Researcher: The target is a DUF1330 domain-containing protein from Alphaproteobacteria, and the binder is a small helical protein.

Target sequence: MSKYGAFVIIRVTVNDLDGYKPYVEQALPIAAKFGGEYIVRGGNPIALEGDEDSLRHVVIAFPSVEKAKEFYHSDEYQAIIGIRHAHSKGTLTLVEAYQG

Starting binder sequence: SEKLKEKLIELFEKMLPLVKDEILRQIVKQLIKILERRKEEELGELFPPFKLPVKYVVSYSDNKKELEKIQNEIFKVFEEIIEENKKR

Structure prediction before any mutation:
Amino acid sequence: MSKYGAFVIIRVTVNDLDGYKPYVEQALPIAAKFGGEYIVRGGNPIALEGDEDSLRHVVIAFPSVEKAKEFYHSDEYQAIIGIRHAHSKGTLTLVEAYQG
Amino acid sequence: SEKLKEKLIELFEKMLPLVKDEILRQIVKQLIKILERRKEEELGELFPPFKLPVKYVVSYSDNKKELEKIQNEIFKVFEEIIEENKKR
Repeated sequence: MSKYGAFVIIRVTVNDLDGYKPYVEQALPIAAKFGGEYIVRGGNPIALEGDEDSLRHVVIAFPSVEKAKEFYHSDEYQAIIGIRHAHSKGTLTLVEAYQG
Repeated sequence: SEKLKEKLIELFEKMLPLVKDEILRQIVKQLIKILERRKEEELGELFPPFKLPVKYVVSYSDNKKELEKIQNEIFKVFEEIIEENKKR
């Protein structure tokens, strides 16, 4: 945990799981090139407070904010990002890890 | 010295009039932008990540048979770029 500098948090409704799966499979090795590690894939969320949360949650840990930005803006990821947009609706947020 | 890159971009541009869905068109336009900012010798590295979005656009478009022909030409040009890079 202390080795992580940033997290990419994706929260989406998936419209077509079969169309979405190839994106997920390709995104994993792309993120790994930038030091990304998937720590949540789907998440099976449980709403402890507030409205039910049926969104798919993905959390990818990166060594730094810079590496996460390099992943997001990479030609490899940008080539497949449209598939996520076509089969899901939601957010992708980059947050800095707490370092104290 | 970028004849294969220019042919590749031309093939992607030929897809656009056959693709009606705006999201799919945006996928194709994004791939063209990526190609435009790279040198031809660098494009071989893009073949693996380009396969999925190209197949996806073809599969979800109405003009599948016509688009499959363009897809096959695109893949051949990528393979030719990779073969030319092995000579360097």

Every structure and every effect discussed here comes from how a structure prediction model rates the interface; all of it is computed, none of it measured. The first variant is I23W/L46H. What do the two old residues do?

Modeller: Binder Ile23, on helix 2, packs against target Ala86. Binder Leu46, on helix 3, only grazes target Asp75. The double variant ranks far worse than the starting design, which remains the incumbent. Neither Trp23 nor His46 is placed with confidence. A bulky ring may be too large beside Ala86, but the two substitutions come together, so the loss can't be assigned to either.

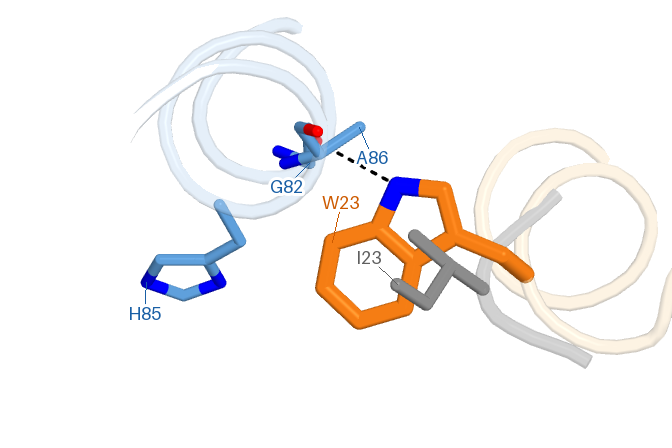
I23W in close-up, with the old side chain in gray, the new one in orange and target residues Gly82, His85 and Ala86 in blue. Only one of the repeated predictions is pictured each time, with dashes for its possible hydrogen bonds; the text counts only contacts that most of the models share.

Researcher: Next is L31R, also on helix 2. What does the leucine touch?

Modeller: Binder Leu31 packs against target Ala79, one apolar side chain on another. With arginine there, predicted binding is greatly reduced, and the incumbent stays. The model finds no reliable position for Arg31. The likely reason is polarity: a long, charged side chain is a poor replacement for leucine against an alanine.

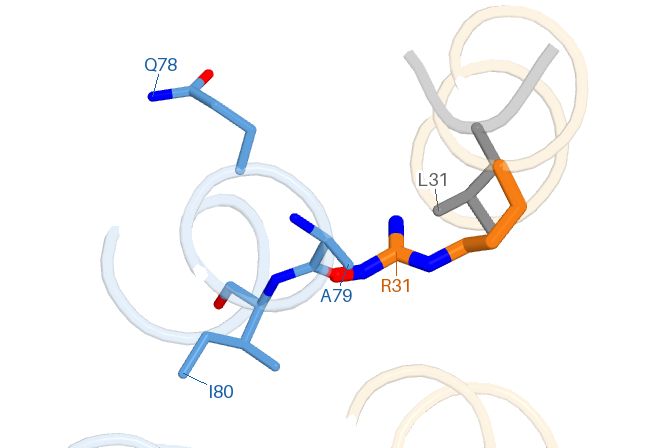
L31R in close-up, beside target residues Gln78, Ala79 and Ile80.

Researcher: Now Q30M/R37D, both on helix 2. What is at stake at each position?

Modeller: Binder Gln30 hydrogen-bonds to target Gln78, and binder Arg37 forms a salt bridge with target Asp75. The variant ranks worse, so the starting design is kept. Met30 packs against Gln78 without the hydrogen bond, and Asp37 has no lasting contact with the target. Losing the salt bridge and placing a negative charge near Asp75 plausibly hurts, though the pair doesn't show how much each substitution contributes.

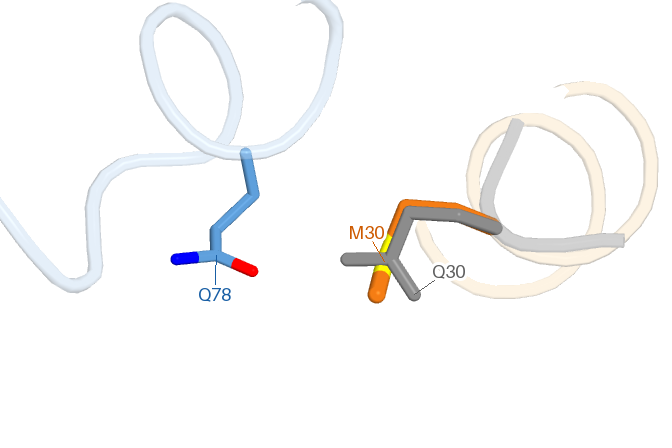
Q30M in close-up, beside target residue Gln78.

Researcher: What about L24Y, again on helix 2?

Modeller: Binder Leu24 has no steady contact with the target in the starting design. The tyrosine variant is a better predicted binder and becomes the incumbent. Tyr24 hydrogen-bonds to target His87, which leucine cannot do, and that is the probable gain. The neighbourhood rearranges too: binder Tyr56 gives up its own hydrogen bond to His87, bonds to the backbone of target Gly19 instead and packs on that glycine, while binder Pro53 now packs on target Ile83.

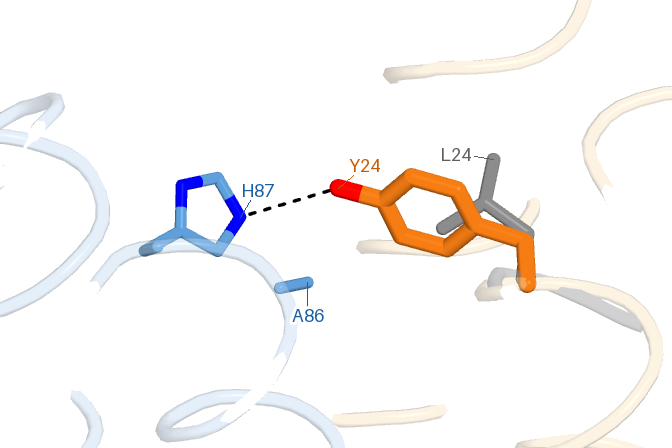
L24Y in close-up, beside target residues Ala86 and His87.

Researcher: With Tyr24 in place, consider K14R/Y56L. Where do those residues sit?

Modeller: Binder Lys14 is on helix 1, with no steady target contact. Binder Tyr56, on helix 3, hydrogen-bonds to the backbone of target Gly19 and packs against Gly19, Pro22, Ile83 and His87. This variant ranks far worse, and the incumbent is unchanged. Arg14 is as uninvolved as the lysine was, while Leu56 keeps only its packing on Ile83. The lost tyrosine contacts are the likelier cause, but this pair alone doesn't prove it.

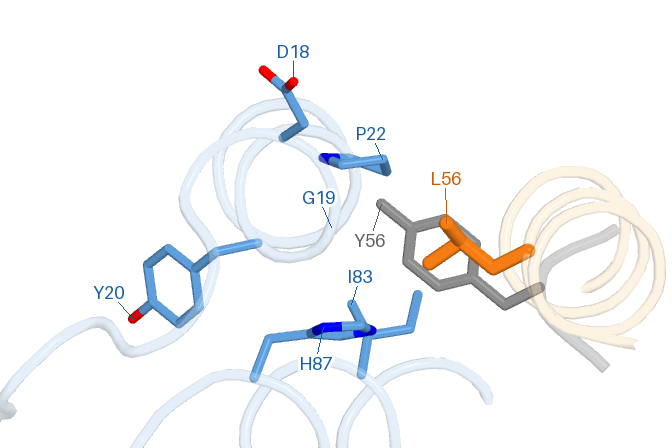
Y56L in close-up, beside target residues Asp18, Gly19, Tyr20, Pro22, Ile83 and His87.

Researcher: Back on helix 2, what does Q30L do?

Modeller: Binder Gln30 hydrogen-bonds to target Gln78, as before. Leucine makes the design a far poorer predicted binder, so glutamine stays. Leu30 has no dependable placement in the model. It is close in size to glutamine but cannot hydrogen-bond through its side chain, so the lost polar partner for Gln78 is a reasonable explanation.

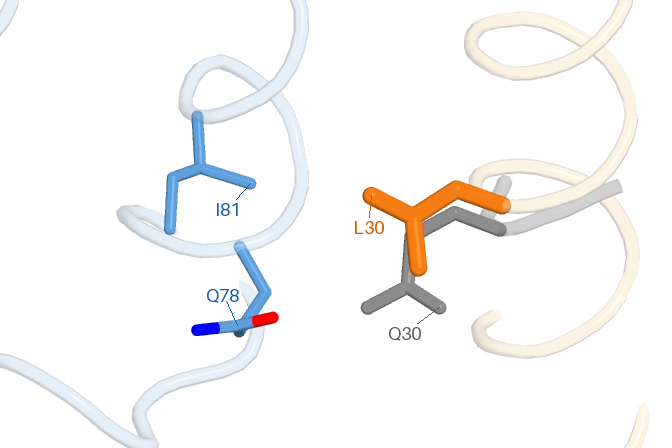
Q30L in close-up, beside target residues Gln78 and Ile81.

Researcher: Now Y56L by itself, without the helix 1 substitution.

Modeller: Tyr56 has the same role in the incumbent: a hydrogen bond to the backbone of target Gly19, and packing on Gly19, Pro22, Ile83 and His87. Predicted binding is again greatly reduced, and the incumbent holds. Leu56 packs on Pro22 and Ile83 only. This variant isolates the position: Y56L is enough for a large loss without K14R. Leucine offers neither an aromatic ring nor a hydroxyl, which probably explains it.

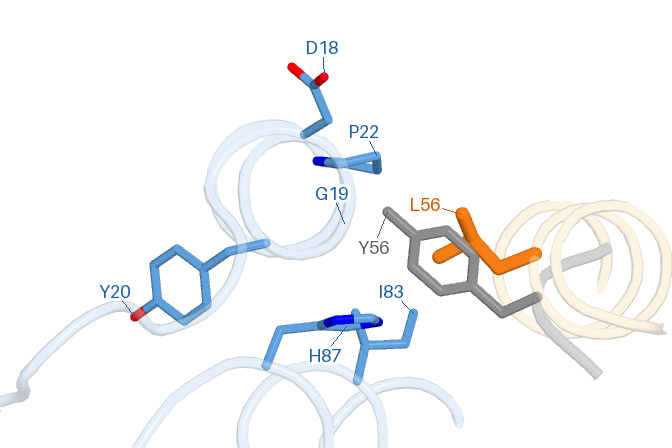
Y56L, made alone, in close-up beside target residues Asp18, Gly19, Tyr20, Pro22, Ile83 and His87.

Researcher: L52T is next, on helix 3. What does the leucine pack on?

Modeller: Binder Leu52 lies against target Pro22, Gln26 and Ile83. The threonine variant ranks far worse and is not carried forward. Thr52 is not confidently positioned. Threonine is smaller and more polar than leucine, so it likely fills this largely apolar site poorly.

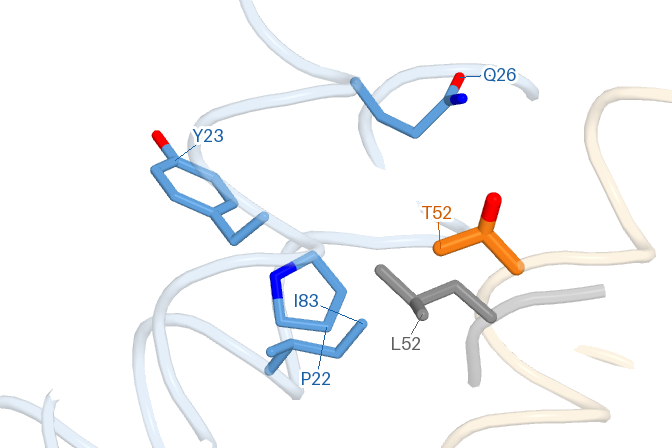
L52T in close-up, beside target residues Pro22, Tyr23, Gln26 and Ile83.

Researcher: One position along, what about P53F?

Modeller: Binder Pro53, on helix 3, packs against target Ile83. Phenylalanine leaves a far poorer predicted binder, and proline is retained. The model can't settle where Phe53 goes. Both residues are apolar, so size is the more plausible problem: the large ring may not fit in the space proline occupies.

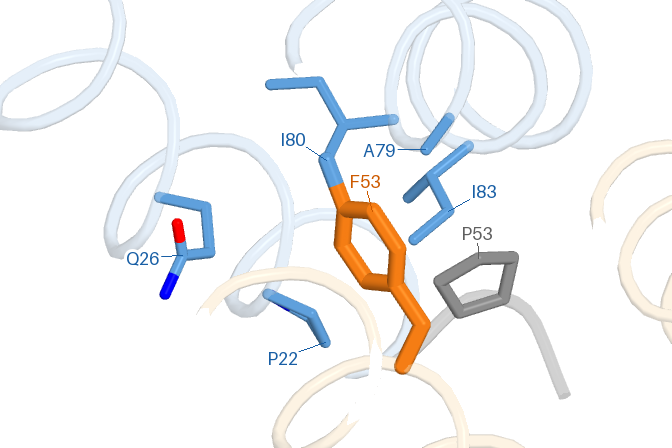
P53F in close-up, beside target residues Pro22, Gln26, Ala79, Ile80 and Ile83.

Researcher: Then Q30N/L52T, which joins a new residue at 30 to the threonine at 52.

Modeller: In the incumbent, binder Gln30 hydrogen-bonds to target Gln78, and binder Leu52 packs on target Pro22, Gln26 and Ile83. The pair ranks far worse, leaving the incumbent as it was. Neither Asn30 nor Thr52 has a trustworthy position. L52T alone already causes a large drop, so it can account for this result; what Q30N adds or costs can't be read from the pair.

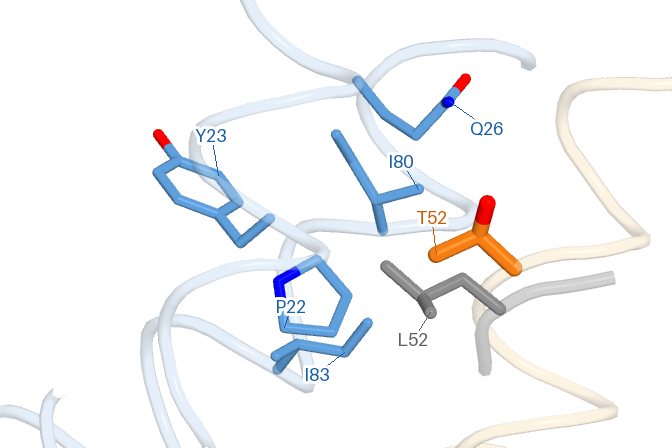
L52T, from the variant with Q30N, in close-up beside target residues Pro22, Tyr23, Gln26, Ile80 and Ile83.

Researcher: Y56L/Y60K also returns to a familiar position. What does Tyr60 do?

Modeller: Binder Tyr60, on helix 3, hydrogen-bonds to target Asp16 and packs on target His87. Binder Tyr56 bonds to the Gly19 backbone and packs around it, as already described. The variant ranks worse, so both tyrosines remain. Leu56 packs on Ile83 and His87, and Lys60 forms a salt bridge with Asp16. The drop is smaller than for Y56L alone, so the new charge pair may offset part of the loss; Y60K is not isolated here.

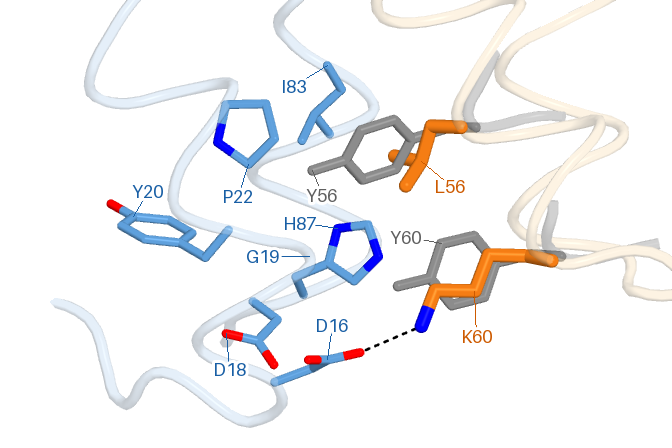
Y56L/Y60K in close-up, beside target residues Asp16, Asp18, Gly19, Tyr20, Pro22, Ile83 and His87.

Researcher: Now Q30N/P53A, one substitution on helix 2 and one on helix 3.

Modeller: Binder Gln30 hydrogen-bonds to target Gln78, and binder Pro53 packs on target Ile83. With both changed, the design ranks better and becomes the new incumbent. Asn30 hydrogen-bonds to the backbone of Gln78, and Ala53 makes only light contact with target Ala79 and Ile83. Binder Leu46 also gains packing on target Glu76. Asparagine keeps a polar group at 30 and alanine is small at 53, both plausible fits, but the gain belongs to the pair.

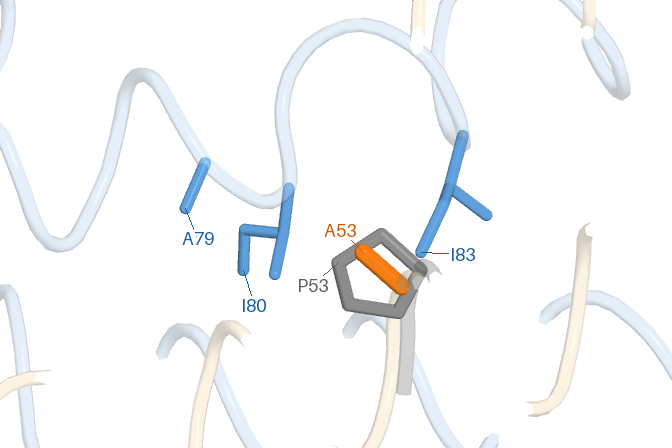
P53A in close-up, beside target residues Ala79, Ile80 and Ile83.

Researcher: On that new incumbent, what about P48I/L52F?

Modeller: Binder Pro48, on helix 3, sits at the edge of target Gln26, while binder Leu52 packs on target Pro22, Gln26 and Ile83. The double variant is a far poorer predicted binder and is dropped. Ile48 changes little locally, but Phe52 loses Ile83. Tyr24 loses its bond to His87, and Tyr56 bonds to His87 instead of the Gly19 backbone. The larger ring at 52 may disturb the packing, though P48I is not separated from it.

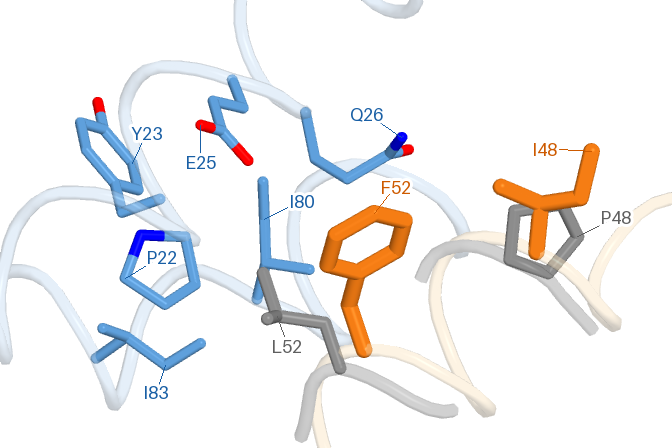
P48I/L52F in close-up, beside target residues Pro22, Tyr23, Glu25, Gln26, Ile80 and Ile83.

Researcher: And L52R, alone at the same position?

Modeller: The leucine's partners are again target Pro22, Gln26 and Ile83. Predicted binding falls heavily with arginine, and Leu52 stays. Arg52 packs on Pro22 and Gln26 and even gains a salt bridge with target Glu25, but it gives up Ile83. Tyr24 again loses its bond to His87, and Tyr56 its bond to the Gly19 backbone. One new charge pair apparently doesn't repay the lost apolar packing and the disturbed tyrosines.

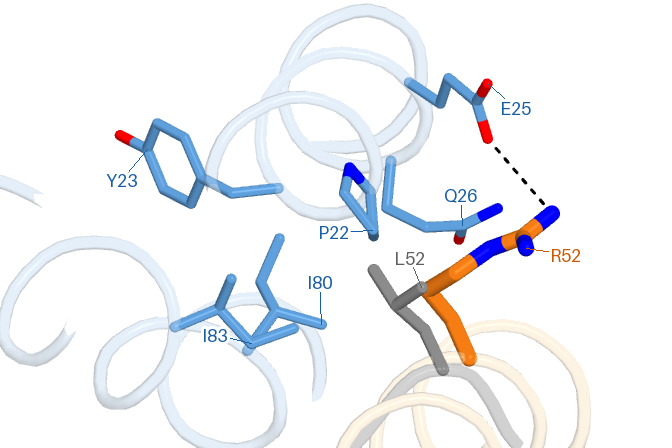
L52R in close-up, beside target residues Pro22, Tyr23, Glu25, Gln26, Ile80 and Ile83.

Researcher: S59K is also on helix 3. Does the serine meet the target?

Modeller: Binder Ser59 has no steady contact with it. The lysine variant ranks better than the incumbent and replaces it. Lys59 doesn't reach the target either. Elsewhere, Tyr24 gains packing on target Ala86, while Tyr56 loses its packing on Gly19. These contacts don't clearly explain the improvement.

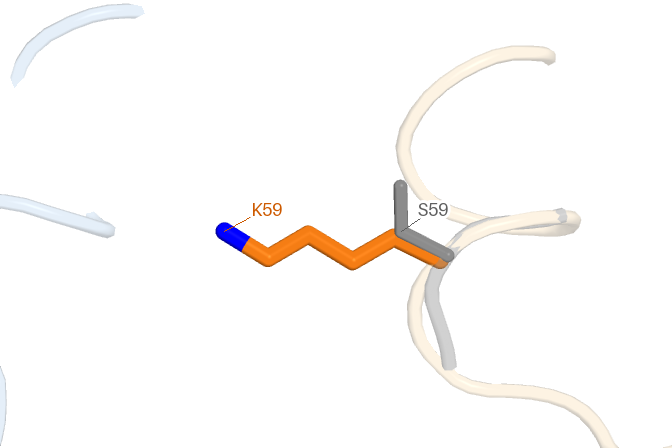
S59K in close-up, with no target residue near enough to be drawn.

Researcher: With Lys59 carried forward, what does Y60S do?

Modeller: In this incumbent, binder Tyr60 packs on target His87. Serine makes the variant rank far worse, and tyrosine is kept. Ser60 has no steady target contact. Tyr24 loses both Ala86 and His87, and Tyr56 bonds to His87 rather than to the Gly19 backbone. Serine is too small to replace the aromatic ring, which is probably the root of the loss.

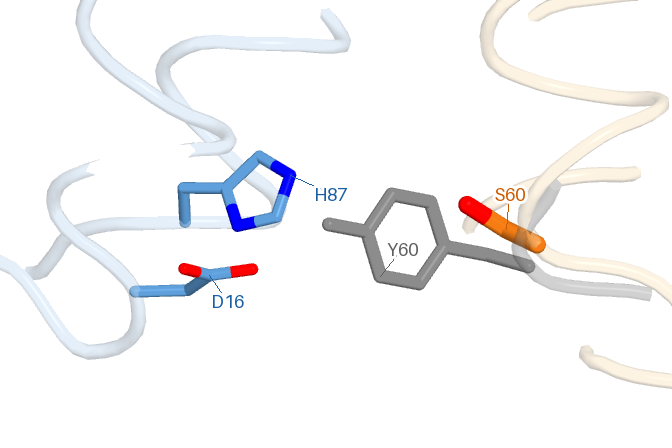
Y60S in close-up, beside target residues Asp16 and His87.

Researcher: Y56W keeps an aromatic ring at 56. How does it compare?

Modeller: Binder Tyr56 hydrogen-bonds to the backbone of target Gly19 and packs on Pro22, Ile83 and His87. Tryptophan ranks far worse, so the incumbent stands. Trp56 packs on target Asp18, Gly19, Pro22 and Ile83, but the hydrogen bond to Gly19 and the packing on His87 are gone. Aromaticity alone seems insufficient; tyrosine's size and hydroxyl together appear to suit this site.

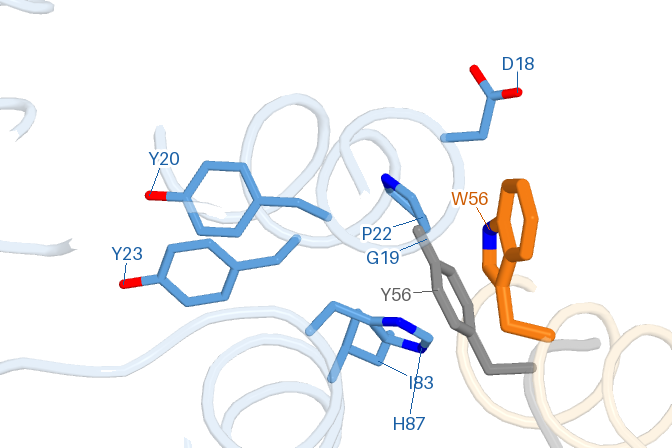
Y56W in close-up, beside target residues Asp18, Gly19, Tyr20, Pro22, Tyr23, Ile83 and His87.

Researcher: What about P49F, near the start of helix 3?

Modeller: Binder Pro49 packs on target Glu76. Predicted binding is essentially unchanged, and the incumbent is kept. Phe49 packs on both Ile30 and Glu76 of the target, but the whole binder shifts. Ile23, Tyr24 and Ile27 now pack on target Ile83, while Tyr24 loses Ala86 and its bond to His87, and Ile27 loses Gly82. The gains and losses may roughly cancel.

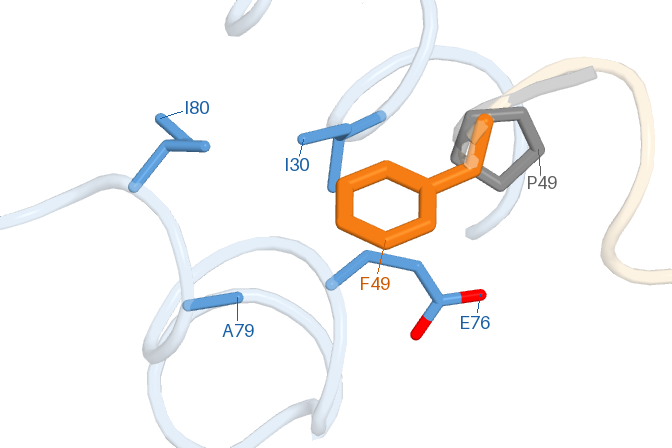
P49F in close-up, with the old binder laid onto the new pose, beside target residues Ile30, Glu76, Ala79 and Ile80.

Researcher: The last variant is L46Q/Y60F.

Modeller: Binder Leu46 packs on target Asp75 and Glu76, and binder Tyr60 packs on target His87. The pair ranks far worse, and the incumbent survives. Yet Gln46 and Phe60 keep those same contacts, Arg38 gains packing on Asp75, and Tyr56 gains packing on Gly19. The listed contacts don't explain the size of the drop, and neither substitution can be singled out.

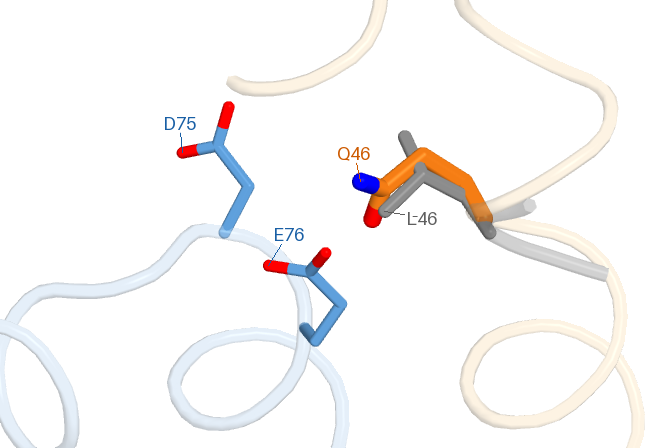
L46Q in close-up, beside target residues Asp75 and Glu76.

Researcher: Which design is best overall, then?

Modeller: It is the incumbent from S59K, which carries L24Y, Q30N, P53A and S59K. It ranks far better than the starting design, and its interface is predicted with confidence.

Final binder sequence: SEKLKEKLIELFEKMLPLVKDEIYRQIVKNLIKILERRKEEELGELFPPFKLAVKYVVKYSDNKKELEKIQNEIFKVFEEIIEENKKR

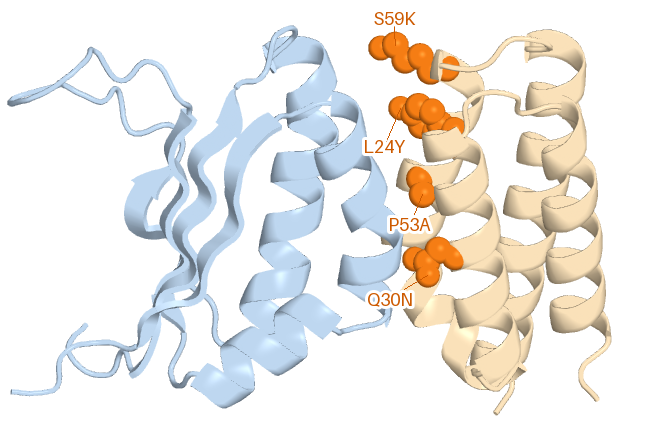
The whole final complex, with the target in pale blue, the binder in pale orange and the side chains that differ from the start as orange spheres.

Researcher: What does this target want from a binder?

Modeller: The predictions favor two binder helices that combine apolar packing with a few well-placed polar groups. On helix 3, Leu52 is central: it fills the site formed by target Pro22, Gln26 and Ile83, and threonine and arginine there each rank far worse. Phenylalanine does too, though only alongside P48I.

Position 56 favors tyrosine, which can both pack and hydrogen-bond near Gly19 and His87; neither leucine nor tryptophan replaces it. Position 60 needs more than a small side chain beside His87, as serine shows. Lysine and phenylalanine there were tried only in losing pairs, so their own effects stay open.

On helix 2, Tyr24 is favored for its reach to His87, and Leu31 should stay apolar against Ala79. Position 30 favors a polar side chain that can bond to Gln78: leucine ranks far worse, while asparagine appears in a better design, though only together with P53A. Position 53 seems to want something compact, proline or alanine, and not phenylalanine.

Near the acidic target residue Asp75, Arg37 and Arg38 make salt bridges in the final model. Keeping positive charge there is sensible, although the one test, R37D, came with Q30M. Ile23 and Leu46 are also best left alone until their substitutions are separated.

Finally, S59K shows that a position away from the interface can matter to the prediction without a visible reason, and P49F shows that new packing need not help if the rest of the binder shifts.